A histidine sits in a loop on this target's surface, with a glycine on one side and a phenylalanine on the other. Around it, further loops supply aromatic rings, and helices bring both basic and acidic side chains. The target was a DUF6398 domain-containing protein from Bacillales, possibly a single domain of it, and the binder was a 112-residue nanobody. Every structure and binding change described here was predicted by computer, and none was observed in an experiment.

Target sequence: MKDPKMLEKKEQLLQLVRGFCQEYLDEDYGQLSCKMVEKLGRKRTVPFMSGKLEIWAAGIIHAIGTINFLFDKSFEPYVSVHDICEYYGAAQSTTSQKSKLLRDMFKMGHFGGEFATQVSEQNNPFNKLISVNGIIVSDDFFEK

Starting nanobody: EVQLVESGGGLVQAGGSLRLSCVASGITISDHIMAWYRQPPGNERDWVATIEKDLILYADSVKGRFTVSRDNAKNTLYLQMNSLEPEDTATYYCWDRENGIWGQGTLVTVSS

Predicted starting complex, target first:
């Protein structure tokens, strides 16, 4: 049986992440951010039931951005960490701490995974290493 | 406040070696995704290598010649560059992906 207060907070958090992604990012980031909110809402102890939802939203965008090169101007889309913090009214240190918590919780490495954007996967500097390198490359995954 | 300070650049003959250092403050480098980038004169910034925990990945152009390591006691990231070529001439930057913070860069010039 779902807690009505949790569902209300979840919907609020979904709106917060969608708002930033629609205004400054793209649909791919929006879908990934909402996916993380949904996964958080399915936990036995739902993390966003405590703390400010704006800080959770900032942490979510930051966590997904970190693994998708969001803070590197040579990639599209680009925003700064400051832009995220200013939008949500969150301190950079608080945002970074929440982001780290989320990345650890979902075991997010910067080498792809379920929260990788399509653009990030195409431009991931590690794709060549996966395709031609080491254990994977001596098989030369040739994607069989 | 997060700061990254590179050093160790200089002039070297082709075939030579250099060791670059990146001293970090305001973060613990073993907890962050750190990278080396380089910007050749008149060109865009290129990825060189990334380190997260025990995983180190290299661009094809430097693989086998460059080695990333770190000294956690000194909170310092290293780039050992061997068998240098004139094409390695660039300003080298240390980068903290999680904060989007760059160092000031250190110039490496490889003469033929």
């Amino acid at each position: 049986m779902k807690d009505p207060k949790m569902l209300e907070k979840k919907e609020q958090l979904l709106q917060l992440v969608r708002g930033f992604c629609q205004e400054y990012l793209d649909e791919d980031y929006g879908q990934l951010s909402c996916k993380m909110v949904e996964k958080l809402g399915r936990k036995r102890t739902v993390p966003f039931m405590s703390g400010k939802l704006e800080i959770w939203a900032a942490g979510i965008i930051h966590a997904i951005g970190t693994i998708n090169f969001l803070f590197d101007k040579s990639f599209e889309p680009y925003v700064s960490v400051h832009d995220i913090c200013e939008y949500y009214g969150a301190a950079q240190s608080t945002t970074s701490q929440k982001s780290k918590l989320l990345r650890d919780m979902f075991k997010m490495g910067h080498f792809g995974g379920e929260f990788a954007t399509q653009v990030s996967e195409q431009n991931n500097p590690f794709n060549k290493l996966i395709s031609v390198n080491g254990i994977i490359v001596s098989d030369d995954f040739f994607e069989k | 406040e997060v700061q990254l300070v590179e050093s160790g650049g200089g002039l070297v003959q082709a075939g030579g070696s250099l060791r670059l250092s990146c001293v970090a403050s305001g973060i613990t480098i073993s907890d962050h995704i750190m990278a080396w980038y380089r910007q050749p004169p008149g060109n865009e910034r290129d990825w060189v290598a990334t380190i997260e925990k025990d995983l180190i990945l290299y661009a094809d152009s430097v693989k086998g010649r460059f080695t990333v390591s770190r000294d956690n006691a000194k909170n310092t990231l290293y780039l050992q560059m061997n068998s240098l070529e004139p094409e390695d001439t660039a300003t080298y930057y240390c980068w903290d992906r999680e904060n989007g913070i760059w160092g000031q860069g250190t110039l490496v010039t490889v003469s033929s």

Residues are numbered sequentially along each chain, without an antibody numbering scheme. A script chose the mutations, applying each set to the best sequence so far, the working design. The starting nanobody could not be placed on the target with confidence.

## Design 1: I33V+E52D

The paired mutation I33V+E52D was predicted to be damaging. It shortened one side chain in CDR1 and another in CDR2 by a carbon each, keeping the first hydrophobic and the second acidic. The binding mode was uncertain before and after, and the two effects could not be separated, so the starting sequence remained the working design.

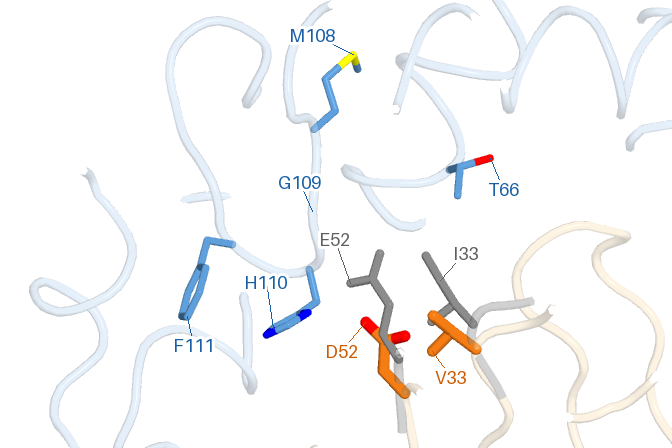
I33V+E52D near target T66, G109 and H110, with old side chains in gray, new ones in orange and target residues in blue. Only one of the repeated predictions is pictured each time, with dashes for its possible hydrogen bonds; only those that persist from model to model count as bonds in the text.

## Design 2: R97K

For R97K, in CDR3, the predicted effect was negative. Lysine kept the positive charge but gave up arginine's flat guanidinium group, which can donate hydrogen bonds in several directions. Neither version docked reliably, so no particular contact could be blamed, and arginine stayed.

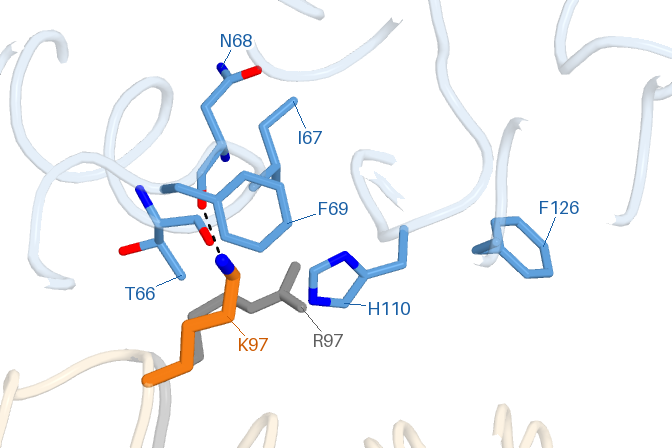
R97K with target T66, F69, H110 and F126.

## Design 3: R97Y

Putting tyrosine at the same position, R97Y, was predicted to be damaging. A flexible, charged side chain became a stiffer aromatic one with a terminal hydroxyl. Such rings often pack well at interfaces, but no dependable complex emerged and the mutation was dropped.

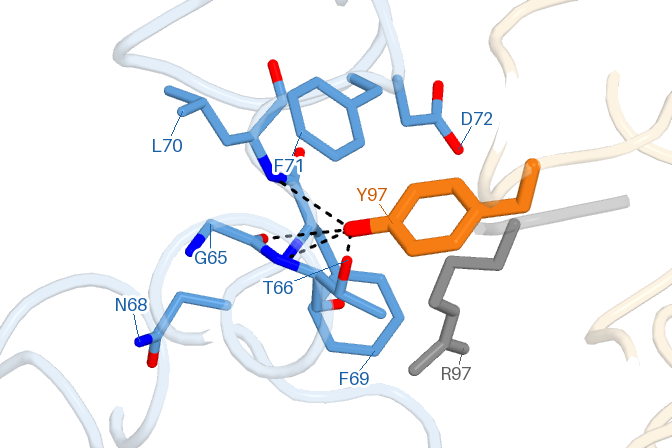
R97Y beside target T66, F69, F71 and D72.

## Design 4: R97S

R97S had a negative predicted effect. Serine removed the charge and most of the reach of this CDR3 side chain. The nanobody's placement stayed unresolved, leaving no way to tell which loss mattered, and the working design was unchanged.

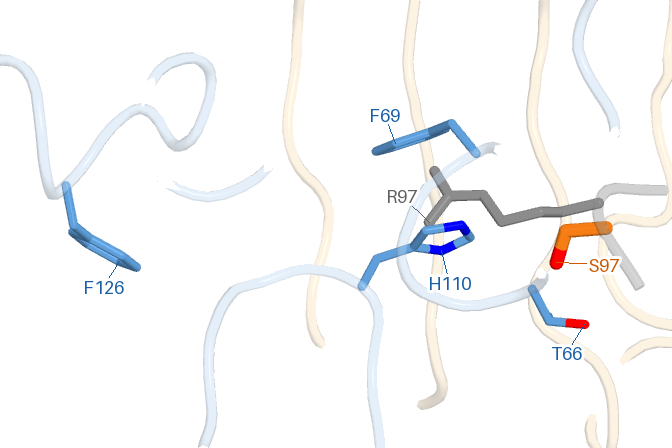
R97S and target T66, F69, H110 and F126.

## Design 5: L57F

L57F, in CDR2, was predicted to be tolerated, with essentially no change. Phenylalanine kept the position hydrophobic while making it larger and flatter. The extra surface did not settle the nanobody onto the target, and with nothing gained, leucine was retained.

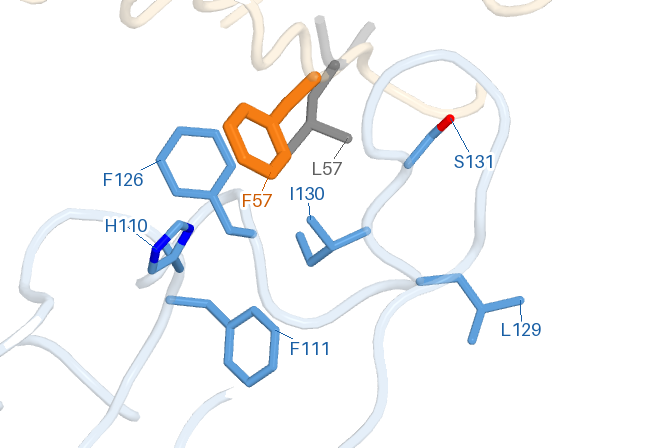
L57F near target H110, F111, F126 and L129.

## Design 6: I33R

The predicted effect of I33R was negative. It replaced a compact, branched hydrophobic residue in CDR1 with a long cation, which is costly to bury without a partner. With both poses in doubt, I could not say whether that cost applied here. Isoleucine was kept.

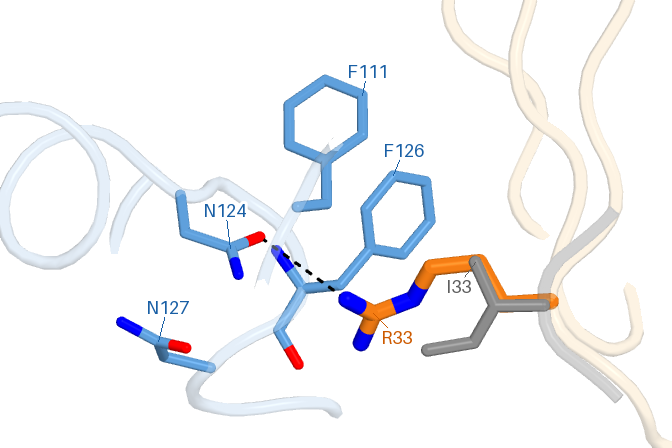
I33R with target F111, N124, F126 and N127, the old binder laid onto the new pose.

## Design 7: T50I

T50I, at the start of CDR2, was predicted to be damaging. Both residues branch at the beta carbon, but isoleucine is bulkier and lacks the hydroxyl. There were no trustworthy contacts to explain the result, and the mutation was set aside.

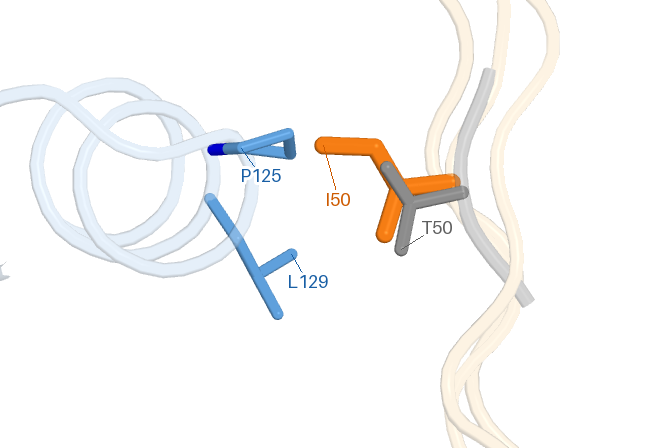
T50I near target P125 and L129, the old binder laid onto the new pose.

## Design 8: D31G

With D31G, the prediction was negative. Glycine took a negative charge out of CDR1 and would be expected to loosen its backbone. The complex remained poorly defined, so the cause was unclear, and aspartate stayed.

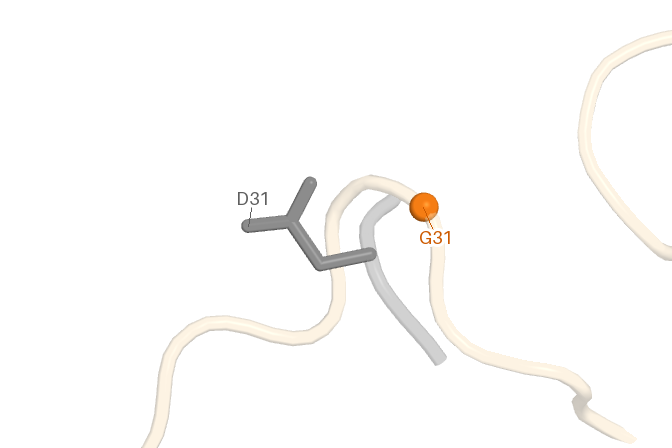
D31G, with the old binder laid onto the new pose and no target residue close enough to be drawn.

## Design 9: R97N

R97N was predicted to be damaging. Asparagine offered CDR3 a neutral amide that can both donate and accept hydrogen bonds, though only close to its own backbone. No credible binding mode appeared, and the mutation was not carried forward.

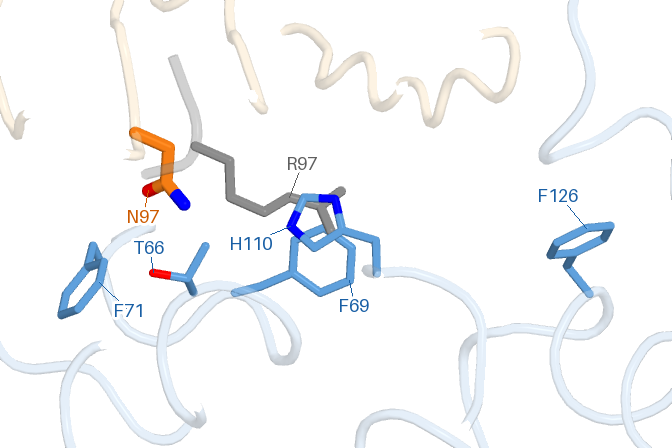
R97N among target T66, F69, F71 and H110.

## Design 10: R97L

For R97L, the predicted effect was negative. Leucine preserved some of arginine's aliphatic surface but had no side-chain hydrogen bonding to offer. The docking was again too uncertain to interpret, and the starting sequence stood.

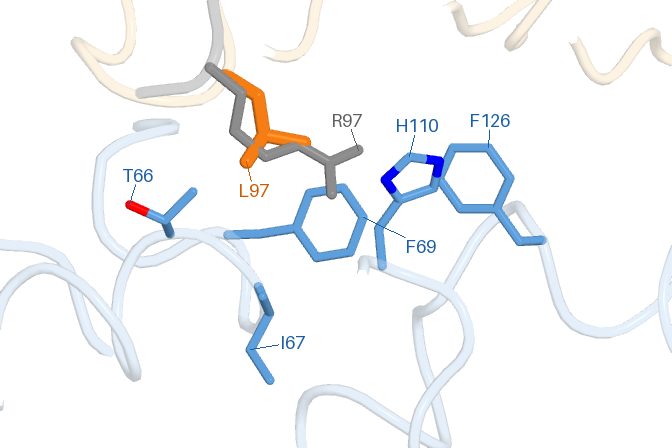
R97L with target T66, I67, F69 and H110.

## Design 11: E52L+R97W

Together, E52L+R97W were predicted to be damaging. An acid in CDR2 and a base in CDR3 both gave way to hydrophobic side chains. The greasier surface produced no well-defined interface, and neither mutation could be singled out as the cause. Both were discarded.

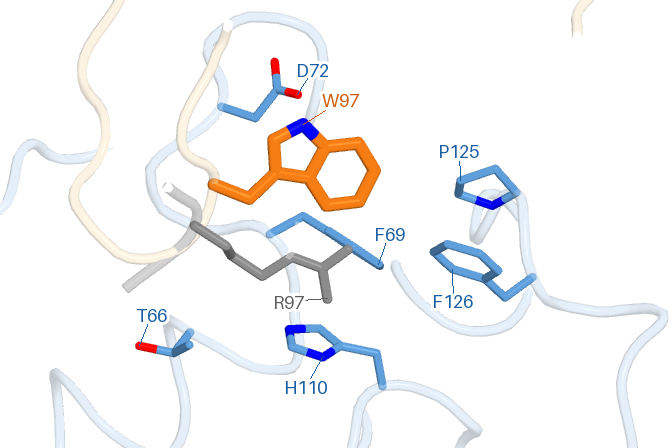
The R97W mutation of this pair, with target T66, F69, H110 and F126.

## Design 12: I33E

I33E gave a negative predicted effect, again without a reliable pose. Glutamate now joined arginine in faring worse than isoleucine at this CDR1 position. Since opposite charges both lost ground, a preference for a nonpolar side chain seemed plausible, though no contacts confirmed it. Isoleucine remained.

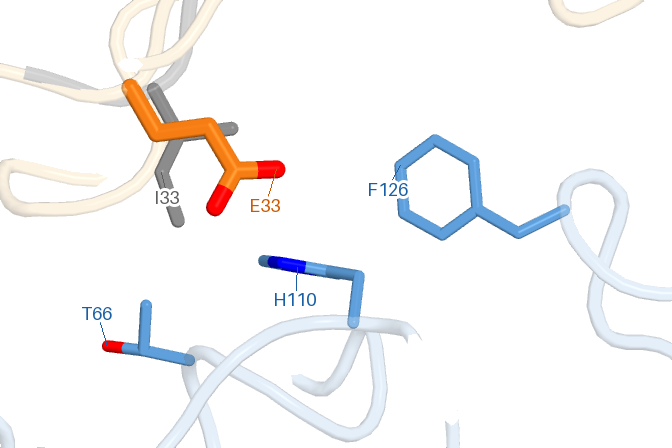
I33E near target T66, H110 and F126.

## Design 13: H32N

H32N, in CDR1, was predicted to be advantageous. With histidine the nanobody had no settled position, whereas with asparagine it took up a defined pose in which N32 hydrogen-bonded to K100, on a target helix.

An amide oxygen is a natural acceptor for lysine's ammonium group, and the smaller side chain may have fitted more easily than the imidazole ring. This single mutation accounted for the gain, although it could have acted through the shape of CDR1 as well as through the new bond. The H32N variant became the working design.

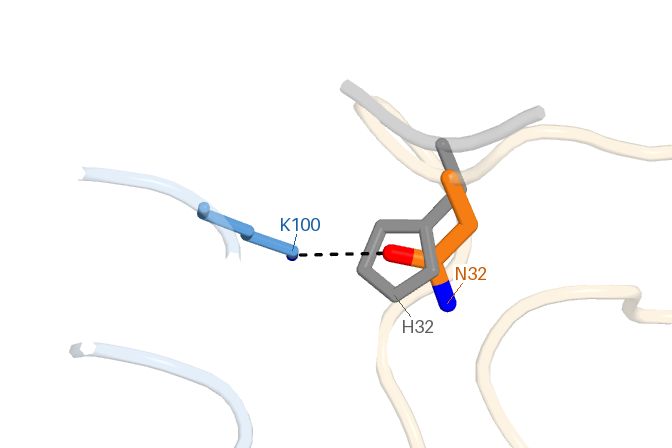
H32N and target K100.

## Design 14: N99V

Added to that background, N99V was predicted to be severely damaging. N99, in CDR3, had only grazed target V81 and Q92, yet with valine in its place the complex could no longer be modelled with confidence.

Such light contacts did not explain so large a loss. Asparagine and beta-branched valine favor different backbone conformations, so the swap may have unsettled CDR3 in this particular sequence context. The working design kept H32N alone.

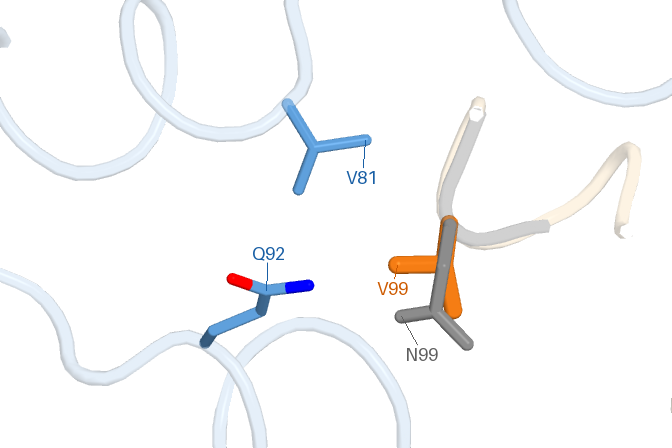
N99V beside target V81 and Q92.

## Design 15: L55E

The predicted effect of L55E, in CDR2, was positive. L55 had rested against target H110 and hydrogen-bonded to it through the nanobody's backbone. E55 still lay against the histidine and now formed a hydrogen bond through its side chain. Glutamate plausibly suited this spot because its methylenes can cover part of a ring while its carboxylate accepts a hydrogen bond.

The pose also shifted, taking nanobody W47 off target L129 and nanobody E52 off target G109. The gain may therefore have reflected the reseating as much as the local bond. The working design now carried H32N+L55E.

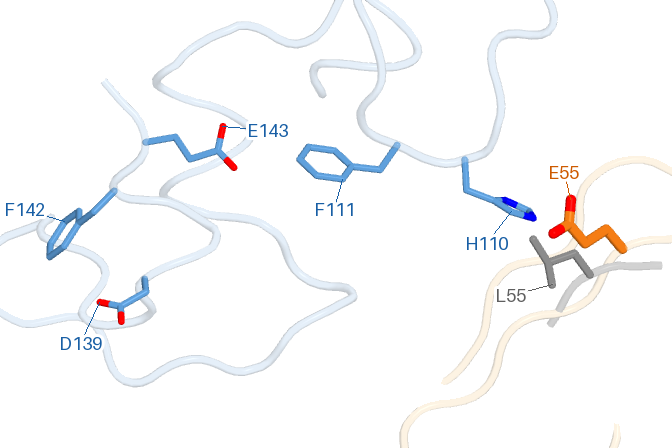
L55E with target H110, F111, D139 and F142.

## Design 16: R97Q+N99V

The CDR3 pair R97Q+N99V was predicted to be advantageous. R97 had lain against target T66 and F69 while hydrogen-bonding to the backbone of H110. Q97 kept the F69 contact and the bond to H110, and also hydrogen-bonded to the backbone of T66. V99 merely brushed target V81, as N99 had just before.

Elsewhere, nanobody I33 came to rest on target H110, nanobody T50 left target F126, and E55 lost both its packing and its hydrogen bond with H110.

Glutamine may have had the right length and polar tip to bridge two stretches of target backbone, which the shorter asparagine or serine might not span. But those were tried on the starting sequence, and R97Q was never tried alone, so the credit belonged to the pair. Valine at 99 had been severely damaging in design 14, which suggested that its effect depended on Q97, E55 or the shifted pose. Both mutations were kept.

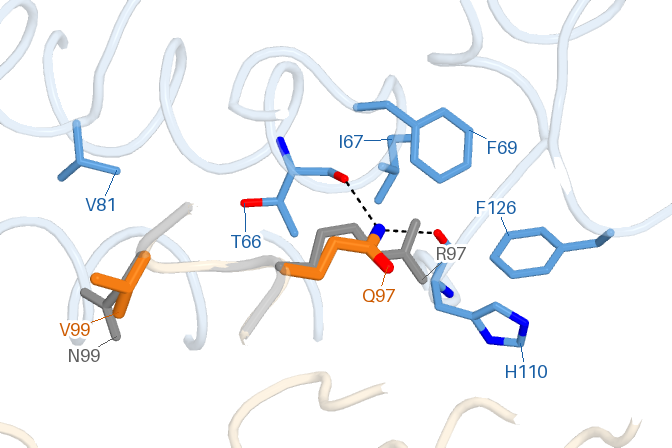
R97Q+N99V with target T66, F69, V81 and H110.

## What the target wants

The best design overall was design 16, H32N+L55E+R97Q+N99V. Its predicted binding was far better than that of the start, and its interface was modelled with confidence.

Final nanobody: EVQLVESGGGLVQAGGSLRLSCVASGITISDNIMAWYRQPPGNERDWVATIEKDEILYADSVKGRFTVSRDNAKNTLYLQMNSLEPEDTATYYCWDQEVGIWGQGTLVTVSS

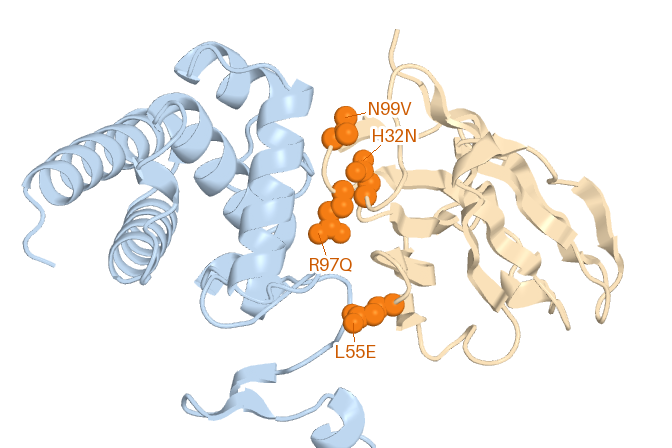
The whole final complex, with the target in pale blue, the nanobody in pale orange and side chains that differ from the start as orange spheres.

Target H110 lay at the center of the modelled interface. Nanobody I33, T50 and L57 packed against it, while E52 and Q97 hydrogen-bonded to its backbone. Q97 also reached the backbone of target T66 and leaned on F69. Two nanobody tryptophans added further packing, framework W47 against target F126 and W95 against target D72.

The target's helices drew mostly polar partners. Nanobody N32 hydrogen-bonded to K100, and K53 formed a salt bridge with D104. E98 lay along R103, paired with its charge, and hydrogen-bonded to target H62 through its own backbone. Of the interface positions, 47, 53, 95 and 98 were never varied, so their support came from the model's geometry alone.

The predictions thus favor medium-sized, uncharged side chains at binder positions 33, 50 and 57 around H110, and polar groups at 52 and 97 that can reach exposed target backbone. They also favor a small amide at 32, and are consistent with large rings at 47 and 95, a base at 53 and an acid at 98. Glutamate at 55 helped when introduced, although its H110 contacts did not persist, and glutamine at 97 and valine at 99 were supported only as a pair.

The predictions disfavor charge at 33, isoleucine at 50, glycine at 31, and lysine, short polar, aromatic or purely hydrophobic replacements at 97. Those warnings came from designs with uncertain poses and deserve less weight. The sharpest concerns position 99, where even a residue at the fringe of the interface could not be changed safely without regard to the rest of the sequence.